A glycine lay exposed on a helix of the target, an anti-sigma-factor antagonist protein from Gammaproteobacteria, leaving a low spot among the larger side chains around it. A 79-residue helical minibinder was modelled against this surface. All structures and binding effects described here were predicted by computation, and none was measured in an experiment.

Target sequence: MGVKTQVNDGVVNIYIKGNFDISCYDDFNRTLNEHLDSASKFVIDLSETTYMDSSALGMLLLLREKTGGNPAKIEFTNVTPEVMNILKVAKFDQLFTIV

Starting binder: NVHLSKAFKRFMEKKVKKLPKDEQRKMRRMMRRVEGMEIDDAIELADRGRKQALRNKEFGLAALAQILKLHLEELKANQ

In silico complex, binder last:
């Protein structure tokens, strides 16, 4: 299953299970649009993400654009070593807060 | 002026090959255009290309344009 969202006290937690690719777009975009104005922060949990491609990276850029480039609005959590390597090769660790 | 190393071009081409053909063409054109360009202009071109790709839902292209932009910013910092 791809994208699951939980909202707690204004924090929007997005869980991505399995492949993070273009197939996630509809759910990912809907979640962003539904919560953009009310969310204090988006937390992206990648602990169960087994694969990411360039479209996934592009969707993360979309999130950054919609939140105005404010690094306090976006956090990555439970990032596996494989996913961290993908982010670091793309230098996305310079764009985002990763816990 | 911008000079992209052979290593960086090979890195990018491996990823470009996986894009839809229209996005491949756009990314290769962007790479050609930044070569020899003034660094600040090249960064701006990559940034505009990223934004346009996002508007067009060309997410793979947008990701590669961002990688190019960050690489150019690194080159600028090392001048």
């Amino acid at each position: 299953m791809g994208v699951k969202t939980q909202v707690n006290d204004g924090v929007v937690n997005i869980y991505i299970k399995g492949n993070f690719d273009i197939s996630c777009y509809d759910d990912f975009n809907r979640t962003l649009n539904e919560h953009l104005d009310s969310a204090s922060k988006f937390v992206i949990d990648l602990s169960e993400t087994t694969y990411m491609d360039s479209s996934a990276l592009g969707m993360l850029l979309l999130l950054r654009e919609k939140t105005g480039g404010n690094p306090a609005k976006i956090e990555f959590t439970n990032v596996t070593p494989e996913v961290m390597n993908i982010l670091k090769v793309a230098k996305f660790d310079q764009l985002f807060t990763i816990v | 002026n911008v000079h992209l190393s052979k290593a960086f071009k090979r890195f990018m081409e491996k990823k470009v090959k996986k894009l839809p053909k229209d996005e491949q063409r756009k990314m290769r054109r962007m790479m050609r255009r930044v070569e020899g360009m003034e660094i600040d202009d090249a960064i701006e071109l990559a940034d505009r290309g990223r934004k346009q790709a996002l508007r067009n839902k060309e997410f793979g292209l947008a990701a590669l344009a961002q990688i190019l932009k960050l690489h150019l910013e690194e080159l600028k910092a090392n001048q």

The binder's fourth helix supplied most of the interface. Near one end, its Phe59 covered that glycine, target Gly58; near the other, its Glu74 reached target Lys91. Each mutant was made from, and compared with, the parent sequence, meaning the best design found up to that point.

The swap G60A added a methyl group to the fourth helix, where binder Gly60 had only grazed target Ser54 and Ser55. Predicted binding was essentially unchanged, and the swap was not kept. Ala60 rested against target Ser54, a small contact that apparently added little by itself.

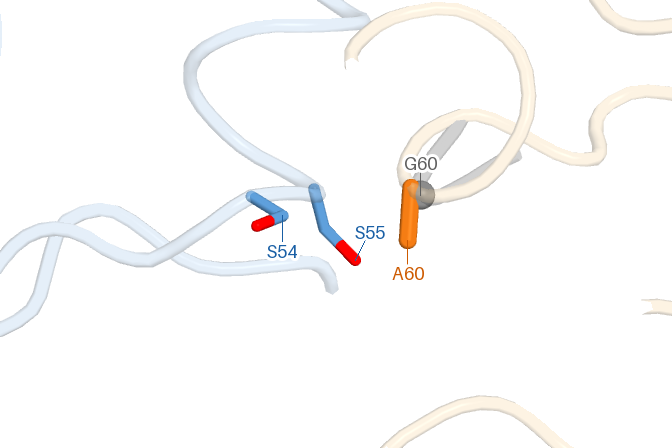
G60A beside target Ser54 and Ser55, with the old side chain in gray, the new one in orange and target residues in blue. Only one of the repeated predictions is pictured each time, with dashes for its possible hydrogen bonds; the text goes by what most predictions agree on, which may be fewer bonds.

In E74Y, an aromatic ring replaced the binder glutamate that formed a salt bridge with target Lys91. The mutant was a poorer predicted binder. Tyr74 could not be placed reliably, so the contacts offered no explanation; the bulky ring may have mattered more than the missing charge.

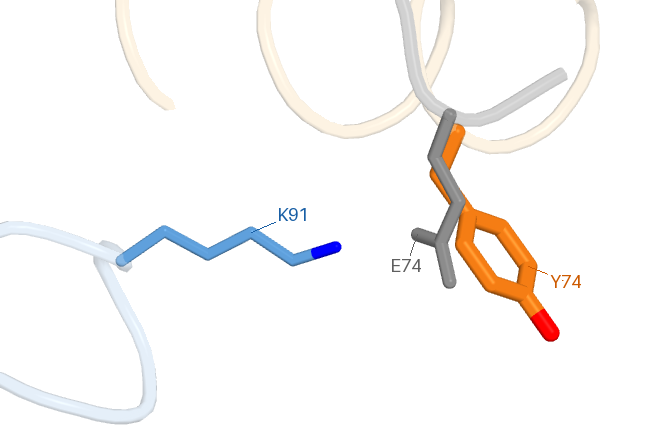
E74Y with target Lys91.

Binder Ile67, which lay against target Ala90, was exchanged for its isomer in I67L. This swap was predicted to impair binding. Leu67 still touched Ala90, suggesting that the shape of the branched side chain mattered as well as its hydrophobicity.

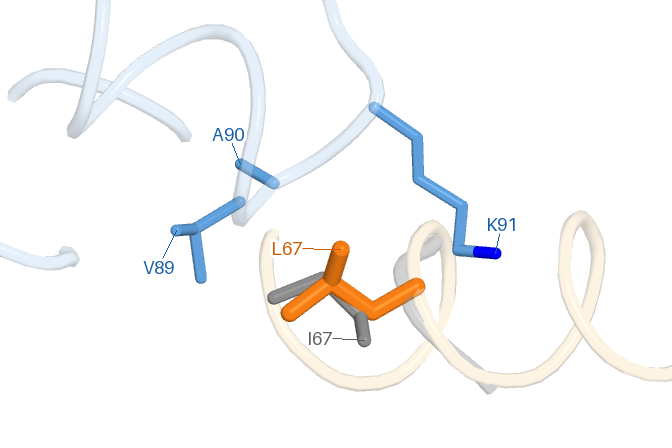
I67L near target Val89, Ala90 and Lys91.

G60A+L70N combined the alanine near target Ser54 with a swap of binder Leu70, which had leaned on target Lys91 and Leu95. The modelled interface improved greatly, and this mutant became the parent sequence. Ala60 again met Ser54, while Asn70 formed a hydrogen bond to the backbone of target Ala90. Because G60A alone had been neutral, the asparagine was the likelier source of the gain, although the two may have cooperated. Its amide could satisfy a polar backbone group, which a leucine side chain cannot do.

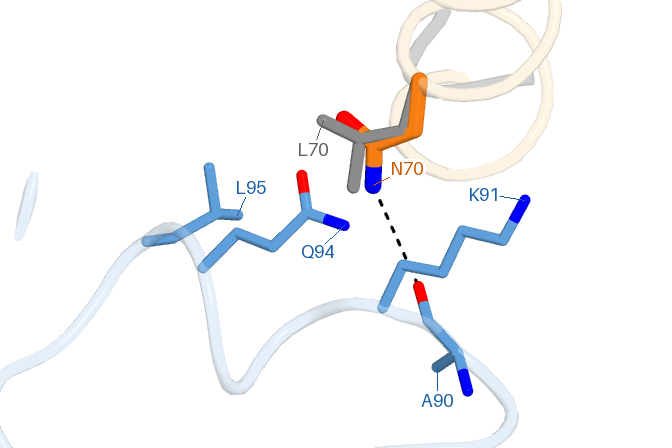
L70N among target Ala90, Lys91, Gln94 and Leu95.

A60L enlarged the binder's new alanine, which sat against target Ser54. The mutant came out far behind in the prediction, and the position of Leu60 remained uncertain. A site that accepted glycine and alanine probably lay too close to the target to hold leucine.

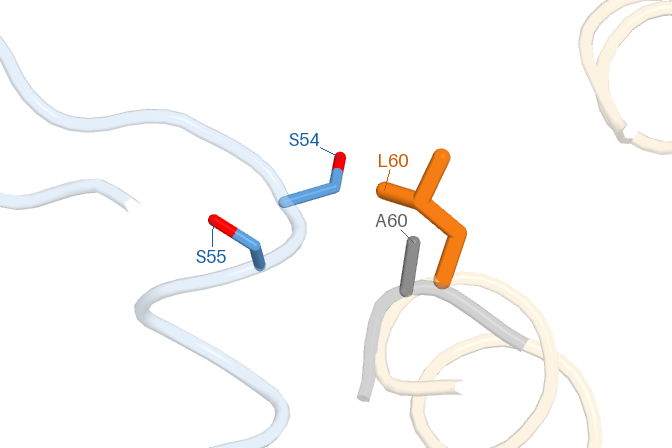
A60L beside target Ser54 and Ser55.

One helical turn along, A63S added a hydroxyl to binder Ala63, a neighbour of target Ser54 and Leu57. This mutant was predicted to bind more weakly. Ser63 kept the Leu57 contact and hydrogen-bonded to the backbone of Ser54, but that bond may not have repaid the cost of stripping water from a hydroxyl in a largely nonpolar spot.

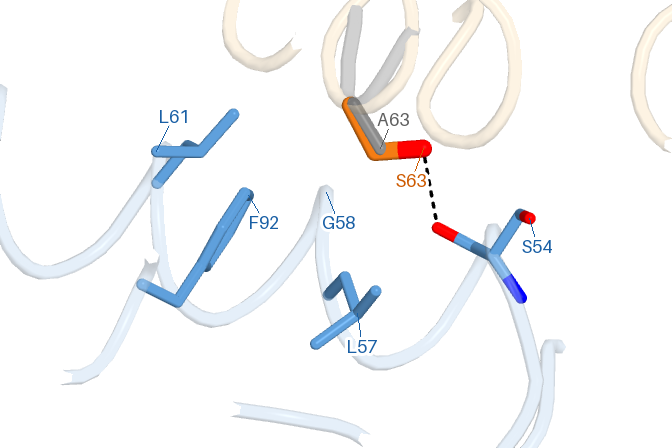
A63S with target Ser54, Leu57, Gly58, Leu61 and Phe92.

F59N put a small amide in place of binder Phe59, whose ring touched target Ile22, Tyr25, Ser55, Gly58, Met59 and Leu62. The modelled interface deteriorated sharply. No dependable arrangement emerged for Asn59, which was presumably too short and polar to fill the hydrophobic hollow above the glycine.

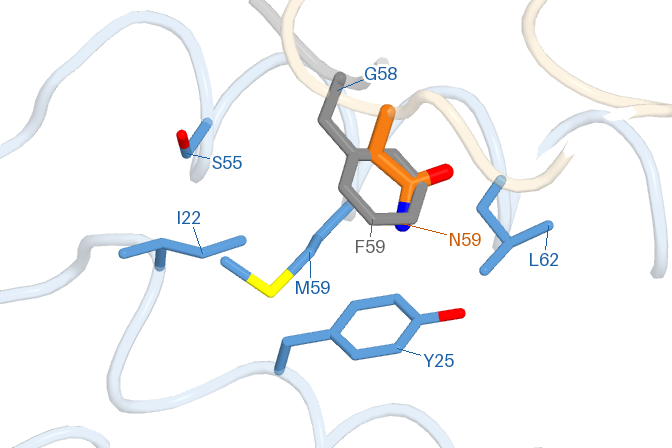
F59N among target Ile22, Tyr25, Ser55, Gly58, Met59 and Leu62.

F59T+A62F removed the same ring and introduced one at binder Ala62, which had scarcely reached target Leu61. The result was a much poorer predicted binder, with neither new side chain clearly located. A phenylalanine one turn away did not appear to stand in for the original, though the effects of the two swaps could not be separated.

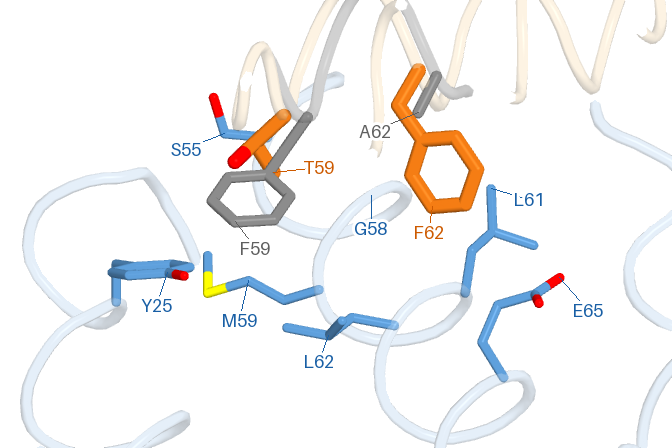
F59T+A62F near target Tyr25, Gly58, Met59, Leu61 and Leu62.

On the binder's second helix, K26Q neutralized a lysine that had no consistent contact with the target. The swap was predicted to improve binding and entered the parent sequence. Gln26 made no lasting contact either, so the interface did not explain the gain.

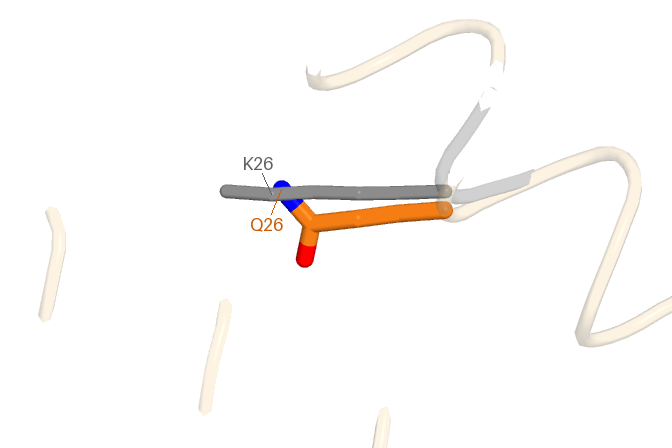
K26Q, with no target residue near enough to be drawn.

R50M altered the third helix, where binder Arg50 lay on target Leu61 and formed a salt bridge with target Glu65. The mutant came out ahead in the prediction and became the parent sequence. Met50 kept the Leu61 contact, and neighbouring binder Lys51 now rested against Glu65. A flexible nonpolar side chain may have covered the leucine better, while an exposed salt bridge, competing with water, may have been worth little.

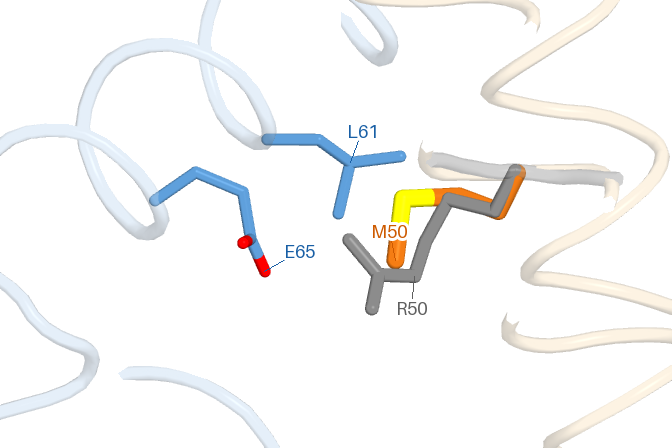
R50M with target Leu61 and Glu65.

A63V placed a branched side chain where binder Ala63 met target Ser54 and Leu57. The mutant was predicted to bind far more weakly. Val63 retained only Leu57, and elsewhere binder Phe11, Met50 and Leu54 lost touch with target Val89, Leu61 and Leu62, respectively. Binder Lys51 gained a salt bridge with target Glu65, and binder Lys57 reached target Tyr25. Such scattered changes suggested that the extra bulk had shifted the whole binder.

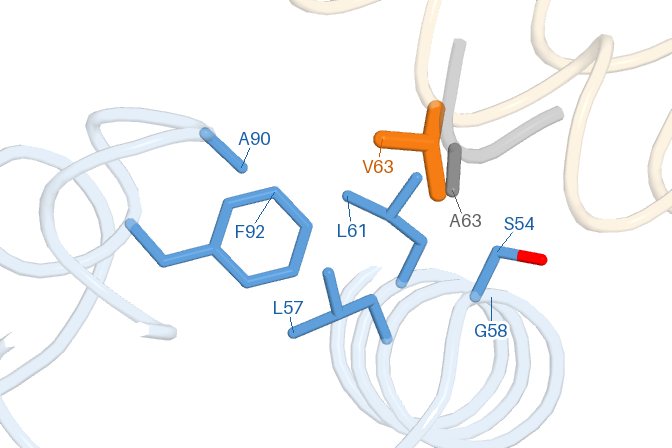
A63V among target Ser54, Leu57, Gly58, Leu61, Ala90 and Phe92.

Q66I+I67V changed adjacent binder residues: Gln66, which spanned target Leu61, Phe92 and Leu95, and Ile67, on target Ala90. The modelled interface deteriorated greatly. Val67 still met Ala90, but Ile66 reached only Leu61. Binder Lys57 picked up target Tyr25, whereas binder Met50 and Ala63 parted from target Leu61 and Ser54, respectively. Binder Asn70 also lost a hydrogen bond that it made in the parent sequence to the backbone of target Lys91. Shorter side chains may have lacked the necessary reach, but neither swap was tested alone.

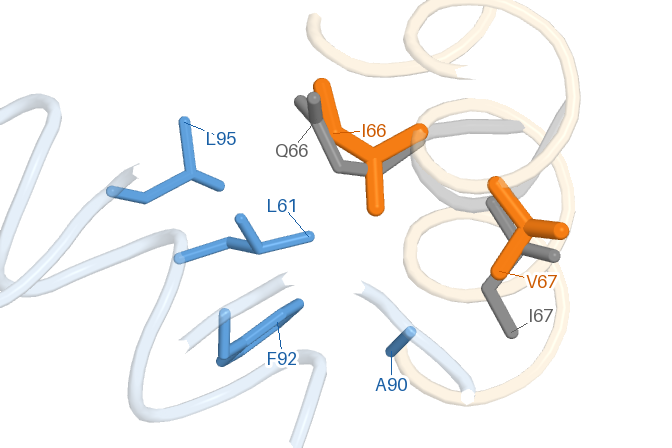
Q66I+I67V with target Leu61, Ala90, Phe92 and Leu95.

K57W+Q66F introduced aromatic rings at binder Lys57, a loop residue that brushed target Tyr25, and at Gln66, over target Leu61, Phe92 and Leu95. This mutant fell far behind in the prediction. Trp57 settled against Tyr25 and Phe66 kept the glutamine's partners, yet binder Leu54 lost contact with target Glu65, and the bond from binder Asn70 to the target Lys91 backbone disappeared. Either ring could have disturbed the fit.

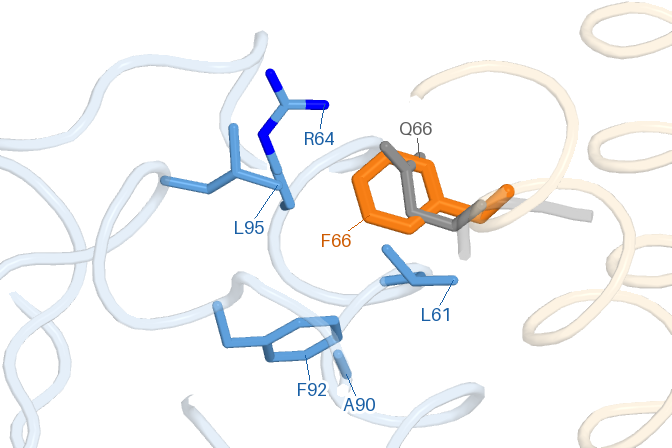
Q66F in the double mutant, with target Leu61, Arg64, Ala90, Phe92 and Leu95.

Q66F was then made alone, replacing the glutamine on that same hydrophobic patch. It was predicted to impair binding severely, so the tryptophan was not needed for a large loss. Phe66 touched target Leu61, Phe92 and Leu95, but binder Asn70 again lost its bond to the target Lys91 backbone. A slender, unbranched glutamine probably allowed the helix to lie in a way that the ring did not.

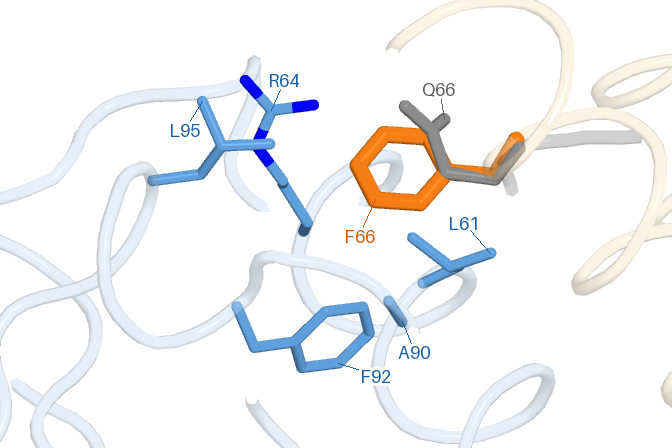
Q66F alone, with target Leu61, Arg64, Ala90, Phe92 and Leu95.

F59V+A63I shrank the binder side chain covering target Gly58 and enlarged the one on target Ser54 and Leu57. The mutant was a far poorer predicted binder, and neither residue could be positioned with confidence. Both swaps preserved hydrophobic character, so the likely fault was putting the volume in different places.

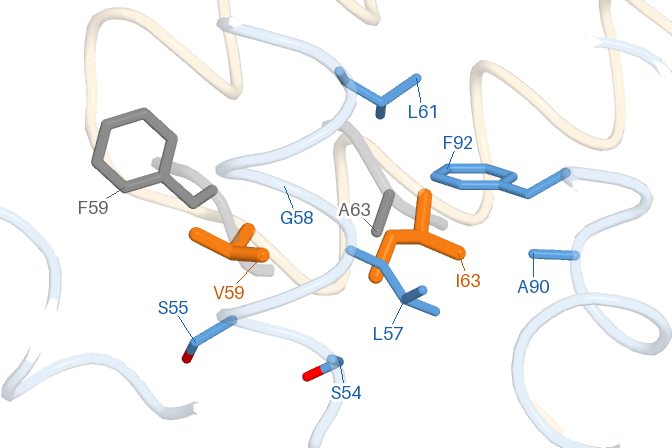
F59V+A63I near target Ser54, Ser55, Leu57, Gly58 and Leu61.

F59S+E74Y changed both ends of the binder's contact strip, the ring over target Gly58 and the glutamate paired with target Lys91. Much weaker binding was predicted. Ser59 touched only target Ser55 and Gly58, Tyr74 lay against Lys91, and binder Lys57 gained target Tyr25. Leaving the hollow's hydrophobic rim uncovered was a plausible cause, although E74Y had also been unfavourable alone.

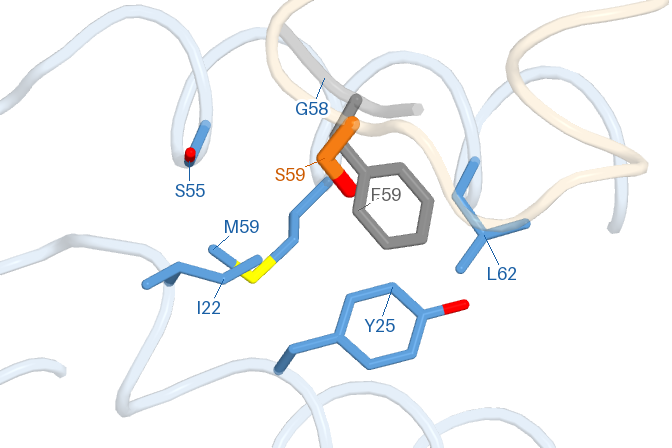
F59S among target Ile22, Tyr25, Ser55, Gly58, Met59 and Leu62.

A63M+E74R lengthened the binder alanine on target Ser54 and Leu57 and reversed the charge facing target Lys91. The modelled interface deteriorated severely, leaving both new side chains without a reliable placement. Methionine may have crowded the target helix, and arginine may have repelled the lysine; their shares of the loss were unknown.

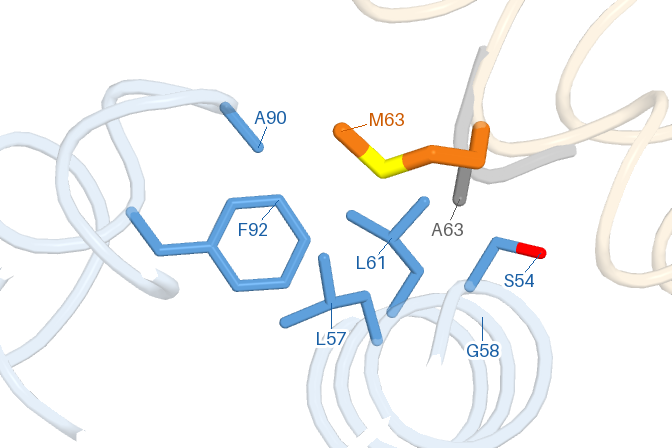
A63M with target Ser54, Leu57, Gly58, Leu61, Ala90 and Phe92.

E74A trimmed the binder's salt-bridge partner for target Lys91 down to a methyl group. The mutant came out about level in the prediction and was not retained. Ala74 hardly reached the lysine, implying that the bridge was dispensable and that the earlier loss with E74Y owed more to the tyrosine itself.

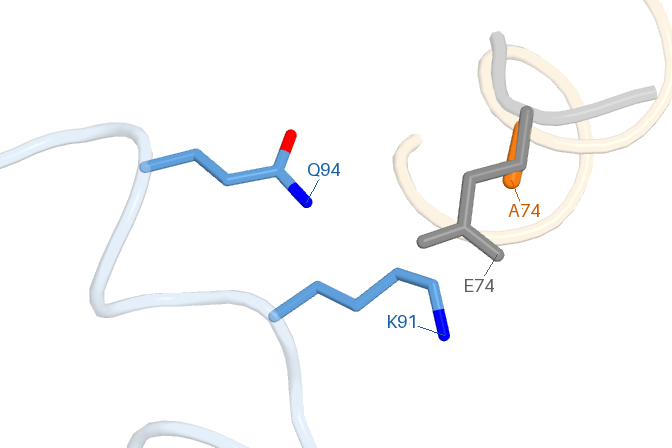
E74A near target Lys91 and Gln94.

Q52R added a positive charge at binder Gln52, a third-helix residue with no persistent target contact. Predicted binding stayed much the same, and the parent sequence stood. Arg52 likewise found no steady partner on the target, which probably accounted for the lack of effect.

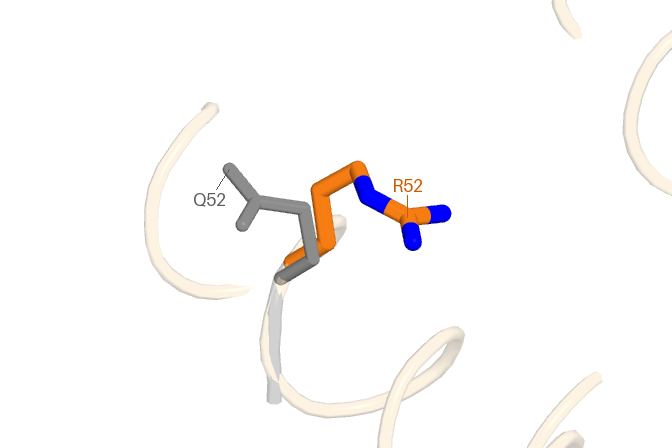
Q52R, with no target residue close enough to be shown.

The best design overall carried K26Q+R50M+G60A+L70N. It had a confidently modelled interface and was predicted to bind far more tightly than the starting binder.

Final binder: NVHLSKAFKRFMEKKVKKLPKDEQRQMRRMMRRVEGMEIDDAIELADRGMKQALRNKEFALAALAQILKNHLEELKANQ

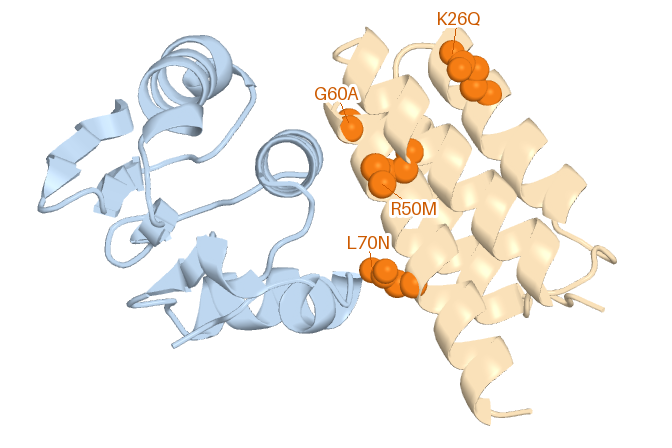
The whole final complex, with the target in pale blue, the binder in pale orange and side chains that differ from the start as orange spheres.

Against this target, the predictions favoured a binder helix with large and small side chains in particular places. Binder Phe59 filled the hydrophobic hollow over target Gly58, while alanine at binder position 63, and alanine or possibly glycine at 60, suited the close approach to target Ser54. Binder Gln66 spanned target Leu61, Phe92 and Leu95, and binder Ile67 fitted target Ala90. Binder Asn70, introduced together with Ala60, supplied hydrogen bonds to the target backbone at Ala90 and Lys91. Beside this strip, methionine was preferred to arginine at binder position 50, against target Leu61, and glutamine was preferred at binder position 26 for no evident reason.

The predictions disfavoured smaller replacements for binder Phe59, added bulk at 60 or 63, a hydroxyl at 63, a ring at 66, leucine at 67, and shortening 66 and 67 together. Binder position 74 accepted glutamate or alanine but fared worse with tyrosine. Close fit and well-placed backbone hydrogen bonds appeared to matter more to predicted binding than either of the original salt bridges.